# Nanobody edits at the surface of an SCP2 domain

The target was an SCP2 domain-containing protein from a Gammaproteobacteria bacterium. Its site combined a largely hydrophobic helical surface with a short strand and neighbouring loops.

Target sequence: MTRDECREELRKNFFAAAATEYDVFIGLTVQDQQLCCHVSGEGIDFVTNPPDVNFSFKSWEAVWGLLLGDMDPIAAFMAGQFRSDGYLTLLFLVLAIFRSPNRPQIPD

Starting nanobody (VHH): QVQLVESGGGLVQAGGSLRLSCAVSGRTDDGYLHGWFRQAPGKEREFVAGILLLVGYLYVADSAKGRFTISRDNAKNSVYLQMDSLKPEDTALYYCAALDLNRKNSSSFSDLNAYWGQGTQVTVSS

Co-folded model of the target and the binder:
Amino acid sequence: MTRDECREELRKNFFAAAATEYDVFIGLTVQDQQLCCHVSGEGIDFVTNPPDVNFSFKSWEAVWGLLLGDMDPIAAFMAGQFRSDGYLTLLFLVLAIFRSPNRPQIPD
Amino acid sequence: QVQLVESGGGLVQAGGSLRLSCAVSGRTDDGYLHGWFRQAPGKEREFVAGILLLVGYLYVADSAKGRFTISRDNAKNSVYLQMDSLKPEDTALYYCAALDLNRKNSSSFSDLNAYWGQGTQVTVSS
Repeated sequence: MTRDECREELRKNFFAAAATEYDVFIGLTVQDQQLCCHVSGEGIDFVTNPPDVNFSFKSWEAVWGLLLGDMDPIAAFMAGQFRSDGYLTLLFLVLAIFRSPNRPQIPD
Repeated sequence: QVQLVESGGGLVQAGGSLRLSCAVSGRTDDGYLHGWFRQAPGKEREFVAGILLLVGYLYVADSAKGRFTISRDNAKNSVYLQMDSLKPEDTALYYCAALDLNRKNSSSFSDLNAYWGQGTQVTVSS
């Protein structure tokens, strides 16, 4: 999976209603490559701004597996499958704004 | 300052049930992950179940799905692990934990502030 393929999958699965209270720049980094997502209730844009929080992954497949697949975010973090340079709880915003067909909805 | 005290462990036959309780004293907020971990002899500690109220997160490990249920009683400041259809493979020392996940620069699990209980032994005989 390339960065561009991952970007298009994220765009396809964006759920704006979950992002209405936010205006944030989220970085997804694999080695020397990055996607910076500008997320708000008005949409998602991929930009070159510095992110507010960055998550570093081993591969674009790992980005997909966490955000659009069925990987559990906490178990993945404990296994060292990604790193964060900010508030780890912001990951749950990211998971709420991407409606993965492969993950059960978070209970109430 | 947070203290965690587990109870409810013991010896049980395969197919049986146990309910583990974790009494939480001290301040935790909705940004703490409350969870159950287990460690069998010679194995690494396994994340079994977790609850994070801030975002409505619930987790049960694949090895325990459909058999274990995590819950929290805010009025009693307690966390529970209901364990049904127990197997010999579930034999382990079970720990409850409270982990502060709302911290900047959390690059790995070892960077988190974590509070651990003393553990309660669960032994499942054939």

All structures and binding outcomes were computed, and none was tested experimentally. Numbering runs sequentially along each chain, without an antibody scheme. Edits always refer to the binder, and each mutant was built on and compared with the baseline, the best design up to that point.

## The CDR2 and CDR3 loops

In terms of predicted binding, L101Q+K104W was a large step backward from the baseline. In CDR3, L101 had grazed target I74, L88 and T89, while K104 had rested on target Y87. The mutant could not be placed reliably. A polar amide may have suited the hydrophobic patch poorly, or tryptophan may have been too bulky.

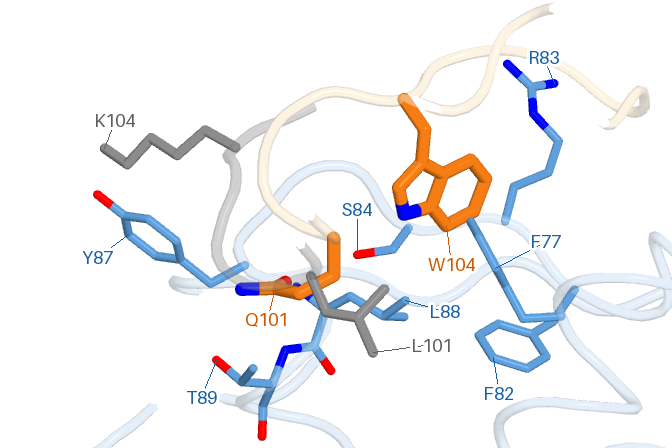
K104W+L101Q, laid onto the earlier pose near target Y87, L88 and T89, with old side chains gray, new ones orange and target residues blue. Here and below, any dashes link polar atoms that lie close in one sampled model; only those that persist from model to model count as bonds in the text.

Adding L101I+L112E was expected to make binding much weaker. CDR3 residue L112 had lain against target F77, and the mutant had no dependable pose. A carboxylate is a poor partner for an aromatic face, although isoleucine's branching at 101 could also have contributed.

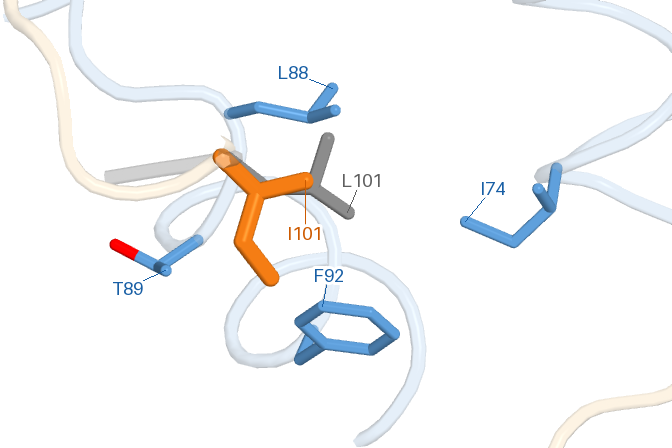
L101I beside target I74, L88, T89 and F92.

The modelled interaction of G56I+Y57M+K104V lost much strength against the baseline. In CDR2, G56 had skirted target I106, P107 and D108, while Y57 had hydrogen-bonded to target D72 and covered P73, I74 and F92. Those tyrosine contacts and the one from K104 were all at stake, but no credible pose emerged to distinguish among the edits.

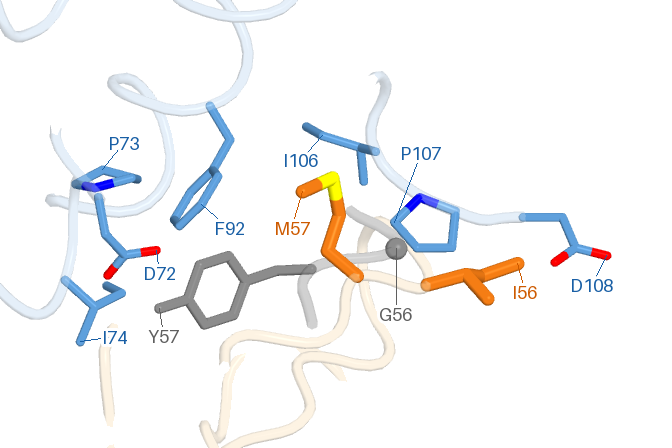
Y57M+G56I, laid onto the earlier pose near target D72, F92 and I106.

The N102P mutant looked like a step backward in the prediction. CDR3 residue N102 had hydrogen-bonded to target T89, and the mutant's placement was uncertain. Proline removes both the side-chain amide and the backbone NH and restricts the loop, any of which might explain the loss.

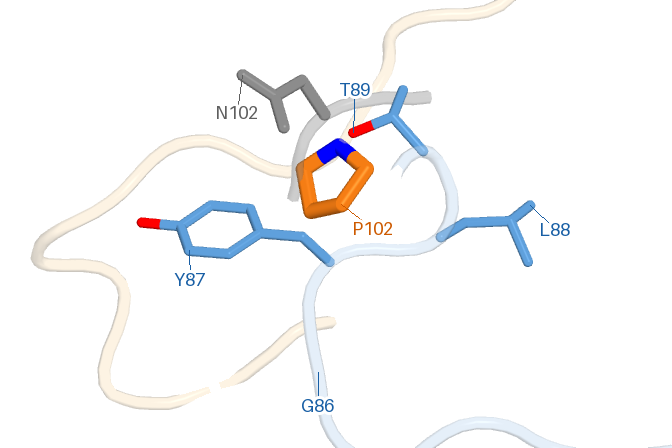
N102P, laid onto the earlier pose near target Y87, L88 and T89.

Y57R+N102K+S106R made predicted binding far weaker. It replaced the hydrogen-bonding partners of target D72 and T89, along with a CDR3 serine lying close to target F77, S84 and G86. No trustworthy pose resulted, perhaps because long cationic side chains were hard to accommodate on this partly hydrophobic surface.

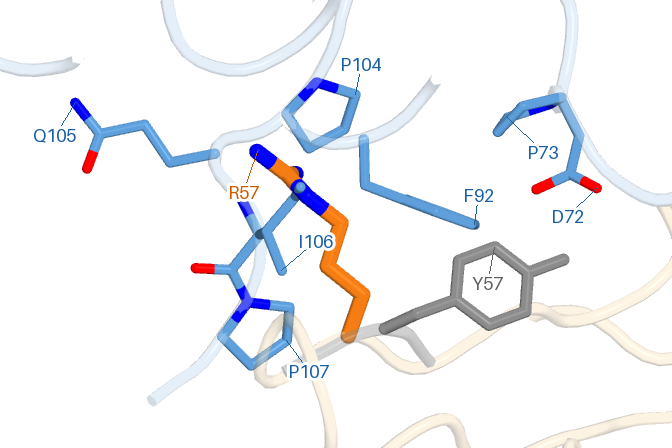
Y57R, laid onto the earlier pose near target D72, P73 and F92.

For Y57Q+F109M, the computed result was a regression from the baseline. The edits removed the tyrosine spanning target D72 to F92 and the CDR3 phenylalanine touching target M78. With no reliable pose, the effects of the two could not be separated.

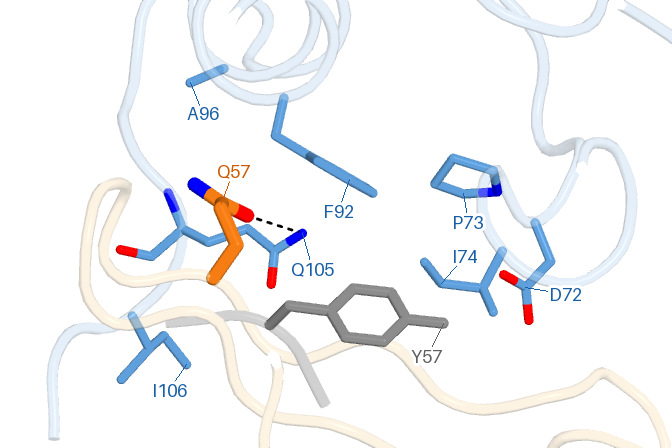
Y57Q beside target D72, P73, I74 and F92.

In terms of predicted binding, G56A+K104G was neither a gain nor a loss. A56 remained marginal to target I106 and P107, and G104 kept only a faint contact with target Y87. Binder L101 and S107 gained backbone hydrogen bonds to target L88 and S84, respectively, possibly offsetting the lost lysine contact. The starting design remained the baseline.

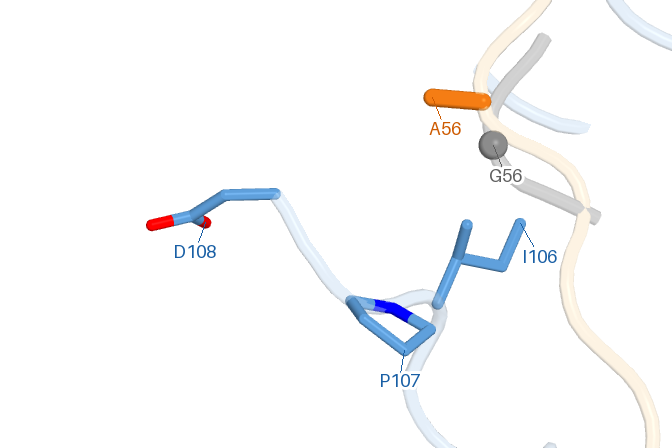
G56A beside target I106, P107 and D108.

Adding G56N+Y57T+R103T was expected to make binding tighter, and this mutant became the baseline. N56 formed a backbone hydrogen bond with target I106, and T103 formed one with target L88, which the arginine had only brushed. T57 gave up the tyrosine's contacts and touched the target's R103 instead. Binder L33 and F37 now reached target I74, while framework F47 exchanged target A75 and M78 for D72. The gain may have come from closer main-chain pairing, but no single edit could be credited.

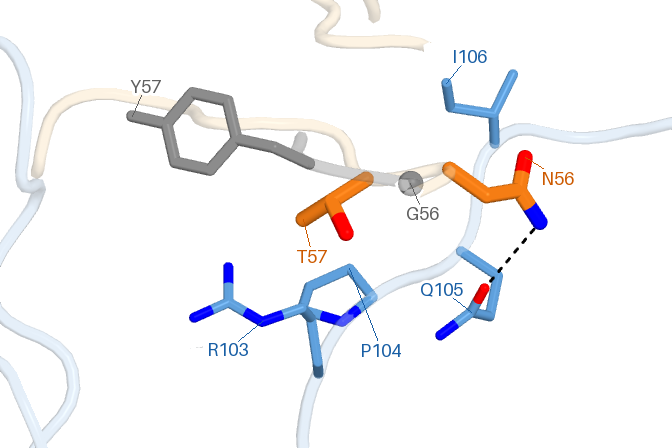
Y57T+G56N near target R103, Q105 and I106, with the old binder laid onto the new pose.

## CDR1 and the middle of CDR3

The modelled interaction of L33N lost considerable strength against the baseline. The CDR1 leucine had sat against target I74, and the mutant had no convincing pose. Asparagine is similar in size but polar, suggesting that this position needed hydrophobic character.

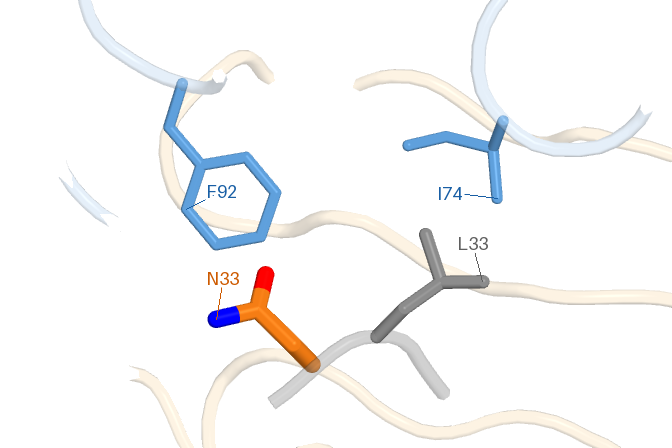
L33N beside target I74 and F92.

The T103H+S106N mutant looked about even with the baseline in the prediction and was not retained. H103 lost the backbone bond to target L88. N106 still touched L88 but lost the serine's contact with target F77 and its backbone bond to target S84. Backbone bonds to target G86 and T89 also disappeared, while binder Y59 gained target I74. The contacts did not explain why these losses cost so little.

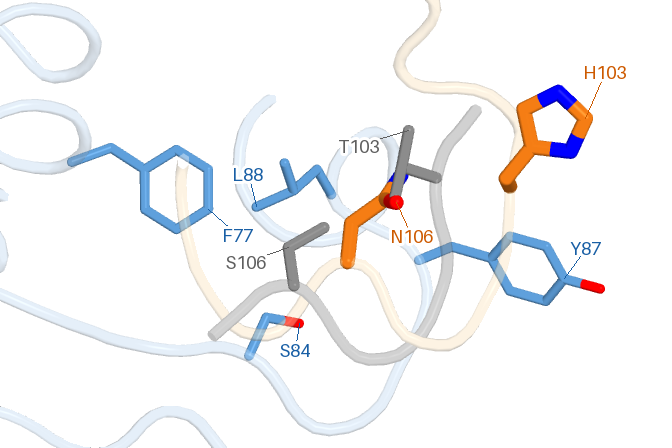
S106N+T103H beside target F77, S84, Y87 and L88.

## CDR3 beside target F77

F109W made predicted binding far weaker. Phenylalanine had touched both target F77 and M78, whereas tryptophan kept only M78. Despite some new contacts elsewhere, framework F37 and F47 lost target I74 and D72, respectively, and binder V55 lost target A96. The larger ring probably disturbed how the nanobody was seated.

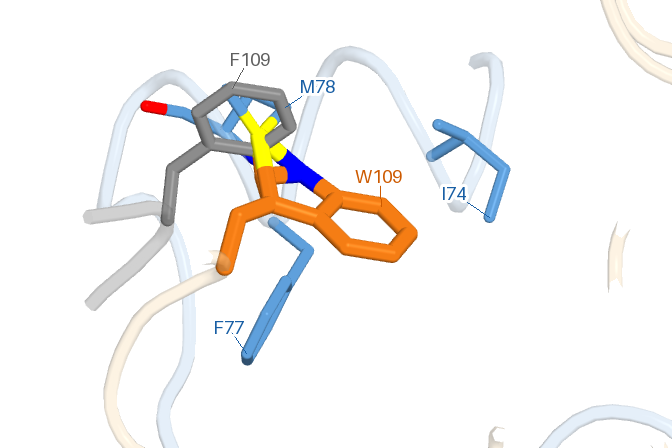
F109W beside target I74, F77 and M78.

For F109M, the computed result was an improvement on the baseline, and the edit was carried forward. Methionine kept both target F77 and M78. Binder Y59 gained target I74 and S107 gained target R83, although S106 lost L88. A flexible hydrophobic chain apparently fitted better than a rigid ring. The earlier loss with Y57Q+F109M therefore probably reflected Y57Q or the different background.

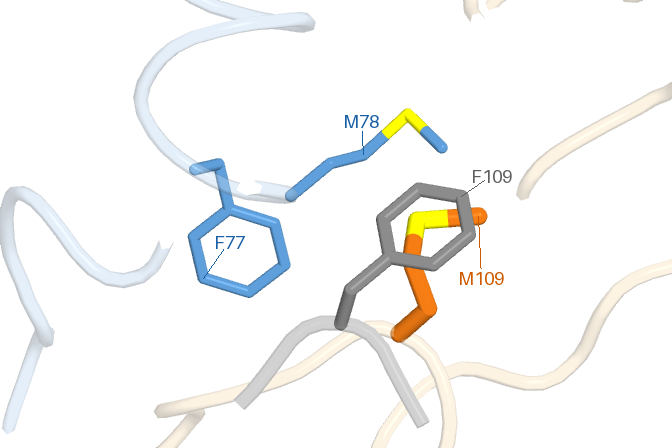
F109M beside target F77 and M78.

In terms of predicted binding, N105G+S106A was an improvement, and it became the baseline. G105 preserved the backbone bond to target G86. A106 preserved the backbone bond to target S84 and the contact with F77, and added L88. A methyl group plausibly suited these hydrophobic neighbours better than a hydroxyl, while glycine may have eased the loop's turn; neither edit was tested alone.

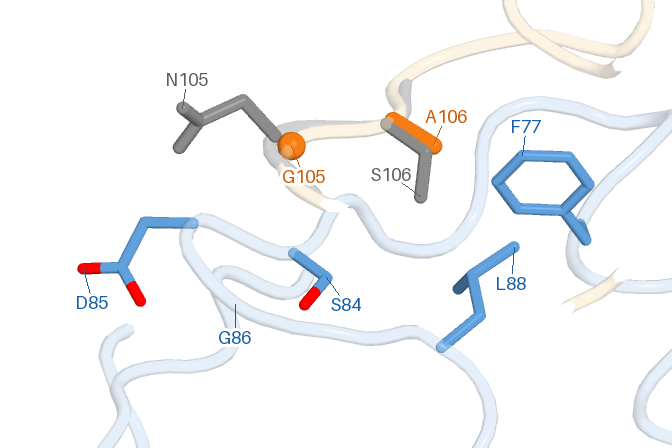
S106A+N105G beside target F77, S84, G86 and L88.

## Around target I74, F92 and I106

Adding L58Y+Y59S+L101A was expected to make binding much weaker. In CDR2, Y58 lost the leucine's contact with target I106. S59 hydrogen-bonded to target D72 and the A75 backbone and kept I74, but gave up P73 and F92. A101 also lost target F92, and its backbone bond moved from T89 to L88. The pose shifted, and the new polar contacts seemingly could not repay the lost hydrophobic coverage.

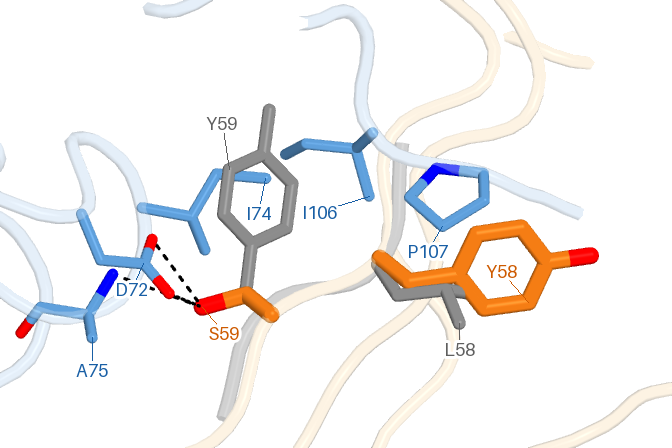
Y59S+L58Y near target D72, I74, A75 and I106, with the old binder laid onto the new pose.

The modelled interaction of G31S+L33F+L58S was also much weaker than the baseline's. In CDR1, S31 stayed as marginal to target T89 as glycine had been, and F33 kept target I74 while adding F92. S58 lost target I106, and binder Y59 lost I74. Both replacements of L58 thus forfeited I106, suggesting that the leucine mattered, though crowding by F33 remained possible.

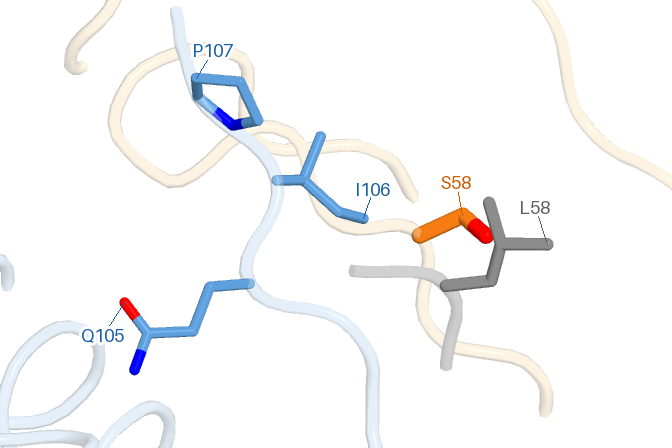
L58S beside target Q105, I106 and P107.

The L54D+Y59N+S107W mutant looked like a large step backward in the prediction. CDR2 residue L54 had contacted target T89 and L93, Y59 had covered target P73, I74 and F92, and S107 had touched target R83. No reliable pose was obtained. Charged or polar groups facing the hydrophobic helices were a plausible cause, as was the bulk of tryptophan.

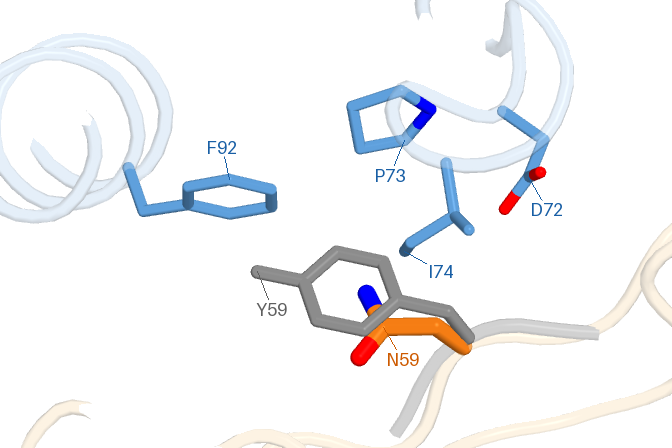
Y59N, laid onto the earlier pose near target D72, P73, I74 and F92.

## The flanks of CDR2 and CDR3

S108R made no appreciable difference to predicted binding, and the baseline stood. Serine and arginine alike only grazed target F77, suggesting that this CDR3 side chain pointed away from the interface.

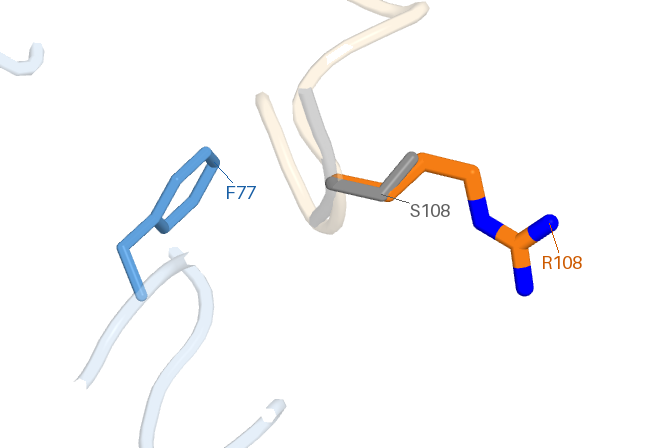
S108R beside target F77.

For N56R+S108R, the computed result was essentially no change from the baseline, and neither edit was kept. R108 again lay at the fringe of target F77. R56 retained the backbone bond to target I106 and added a salt bridge to target D108. That ion pair may have been too exposed to solvent to contribute much.

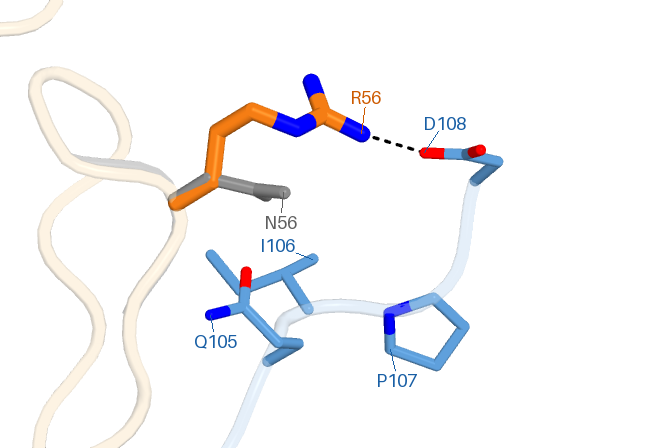
N56R beside target I106, P107 and D108.

In terms of predicted binding, L52E+L53Y+L112Y was a large step backward. In CDR2, L52 had lain against target F92 and L53 had skimmed target I106, while L112 had contacted target F77. The mutant could not be positioned with confidence. Burying glutamate against F92 would probably be costly, and either tyrosine could have added crowding.

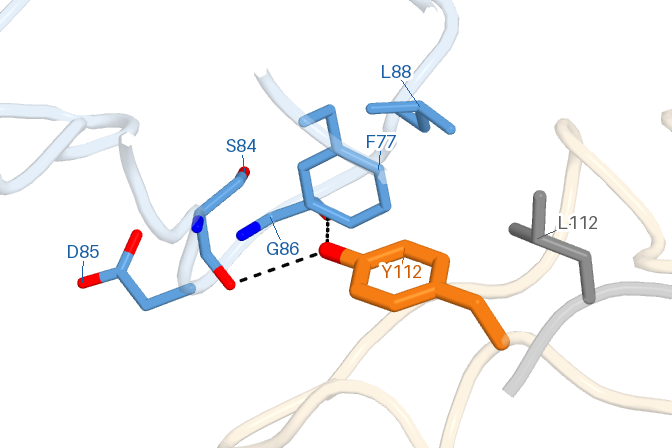
L112Y, laid onto the earlier pose near target F77, S84 and L88.

## The resulting interface

The best design carried G56N+Y57T+R103T+N105G+S106A+F109M. Its predicted binding was far better than that of the starting nanobody, and its interface was modelled with confidence.

Final sequence: QVQLVESGGGLVQAGGSLRLSCAVSGRTDDGYLHGWFRQAPGKEREFVAGILLLVNTLYVADSAKGRFTISRDNAKNSVYLQMDSLKPEDTALYYCAALDLNTKGASSMSDLNAYWGQGTQVTVSS

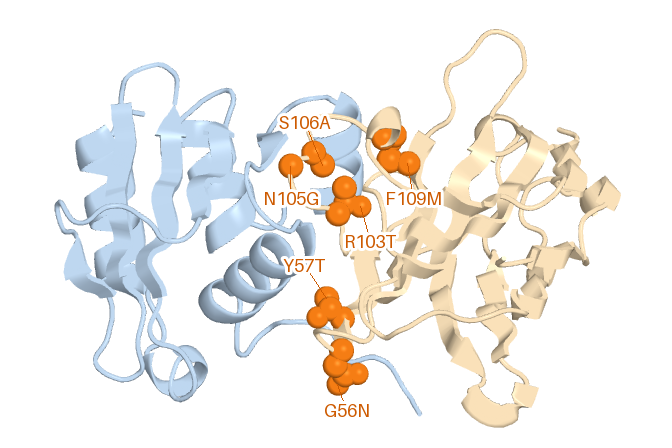
The whole final complex, with the target pale blue, the binder pale orange and side chains that differ from the start as orange spheres.

The predictions favored hydrophobic coverage of the target's helices. Binder L33, F37 and F47 met target I74; L52, Y59 and L101 met F92; L54 and V55 met L93; and M109 and L112 met F77, with M109 also reaching M78. The clearest single-edit evidence supported a nonpolar residue at binder position 33 and a flexible hydrophobic one at 109.

Main-chain pairing accompanied this coverage. Binder residues 101, 103, 105 and 106 bonded to target T89, L88, G86 and S84, respectively, with small side chains favored in combination at the last three positions. Binder N56 paired with target I106, which I51 and L58 also contacted. Arginine was tolerated at binder positions 56 and 108 but brought no predicted gain.

The predictions argued against asparagine at 33, tryptophan at 109 and, in the starting background, proline at 102. Less directly, because the edits came in groups, they disfavored replacing L58, Y59 or L101, or putting acidic residues at 52, 54 or 112, where the binder faced hydrophobic parts of the target.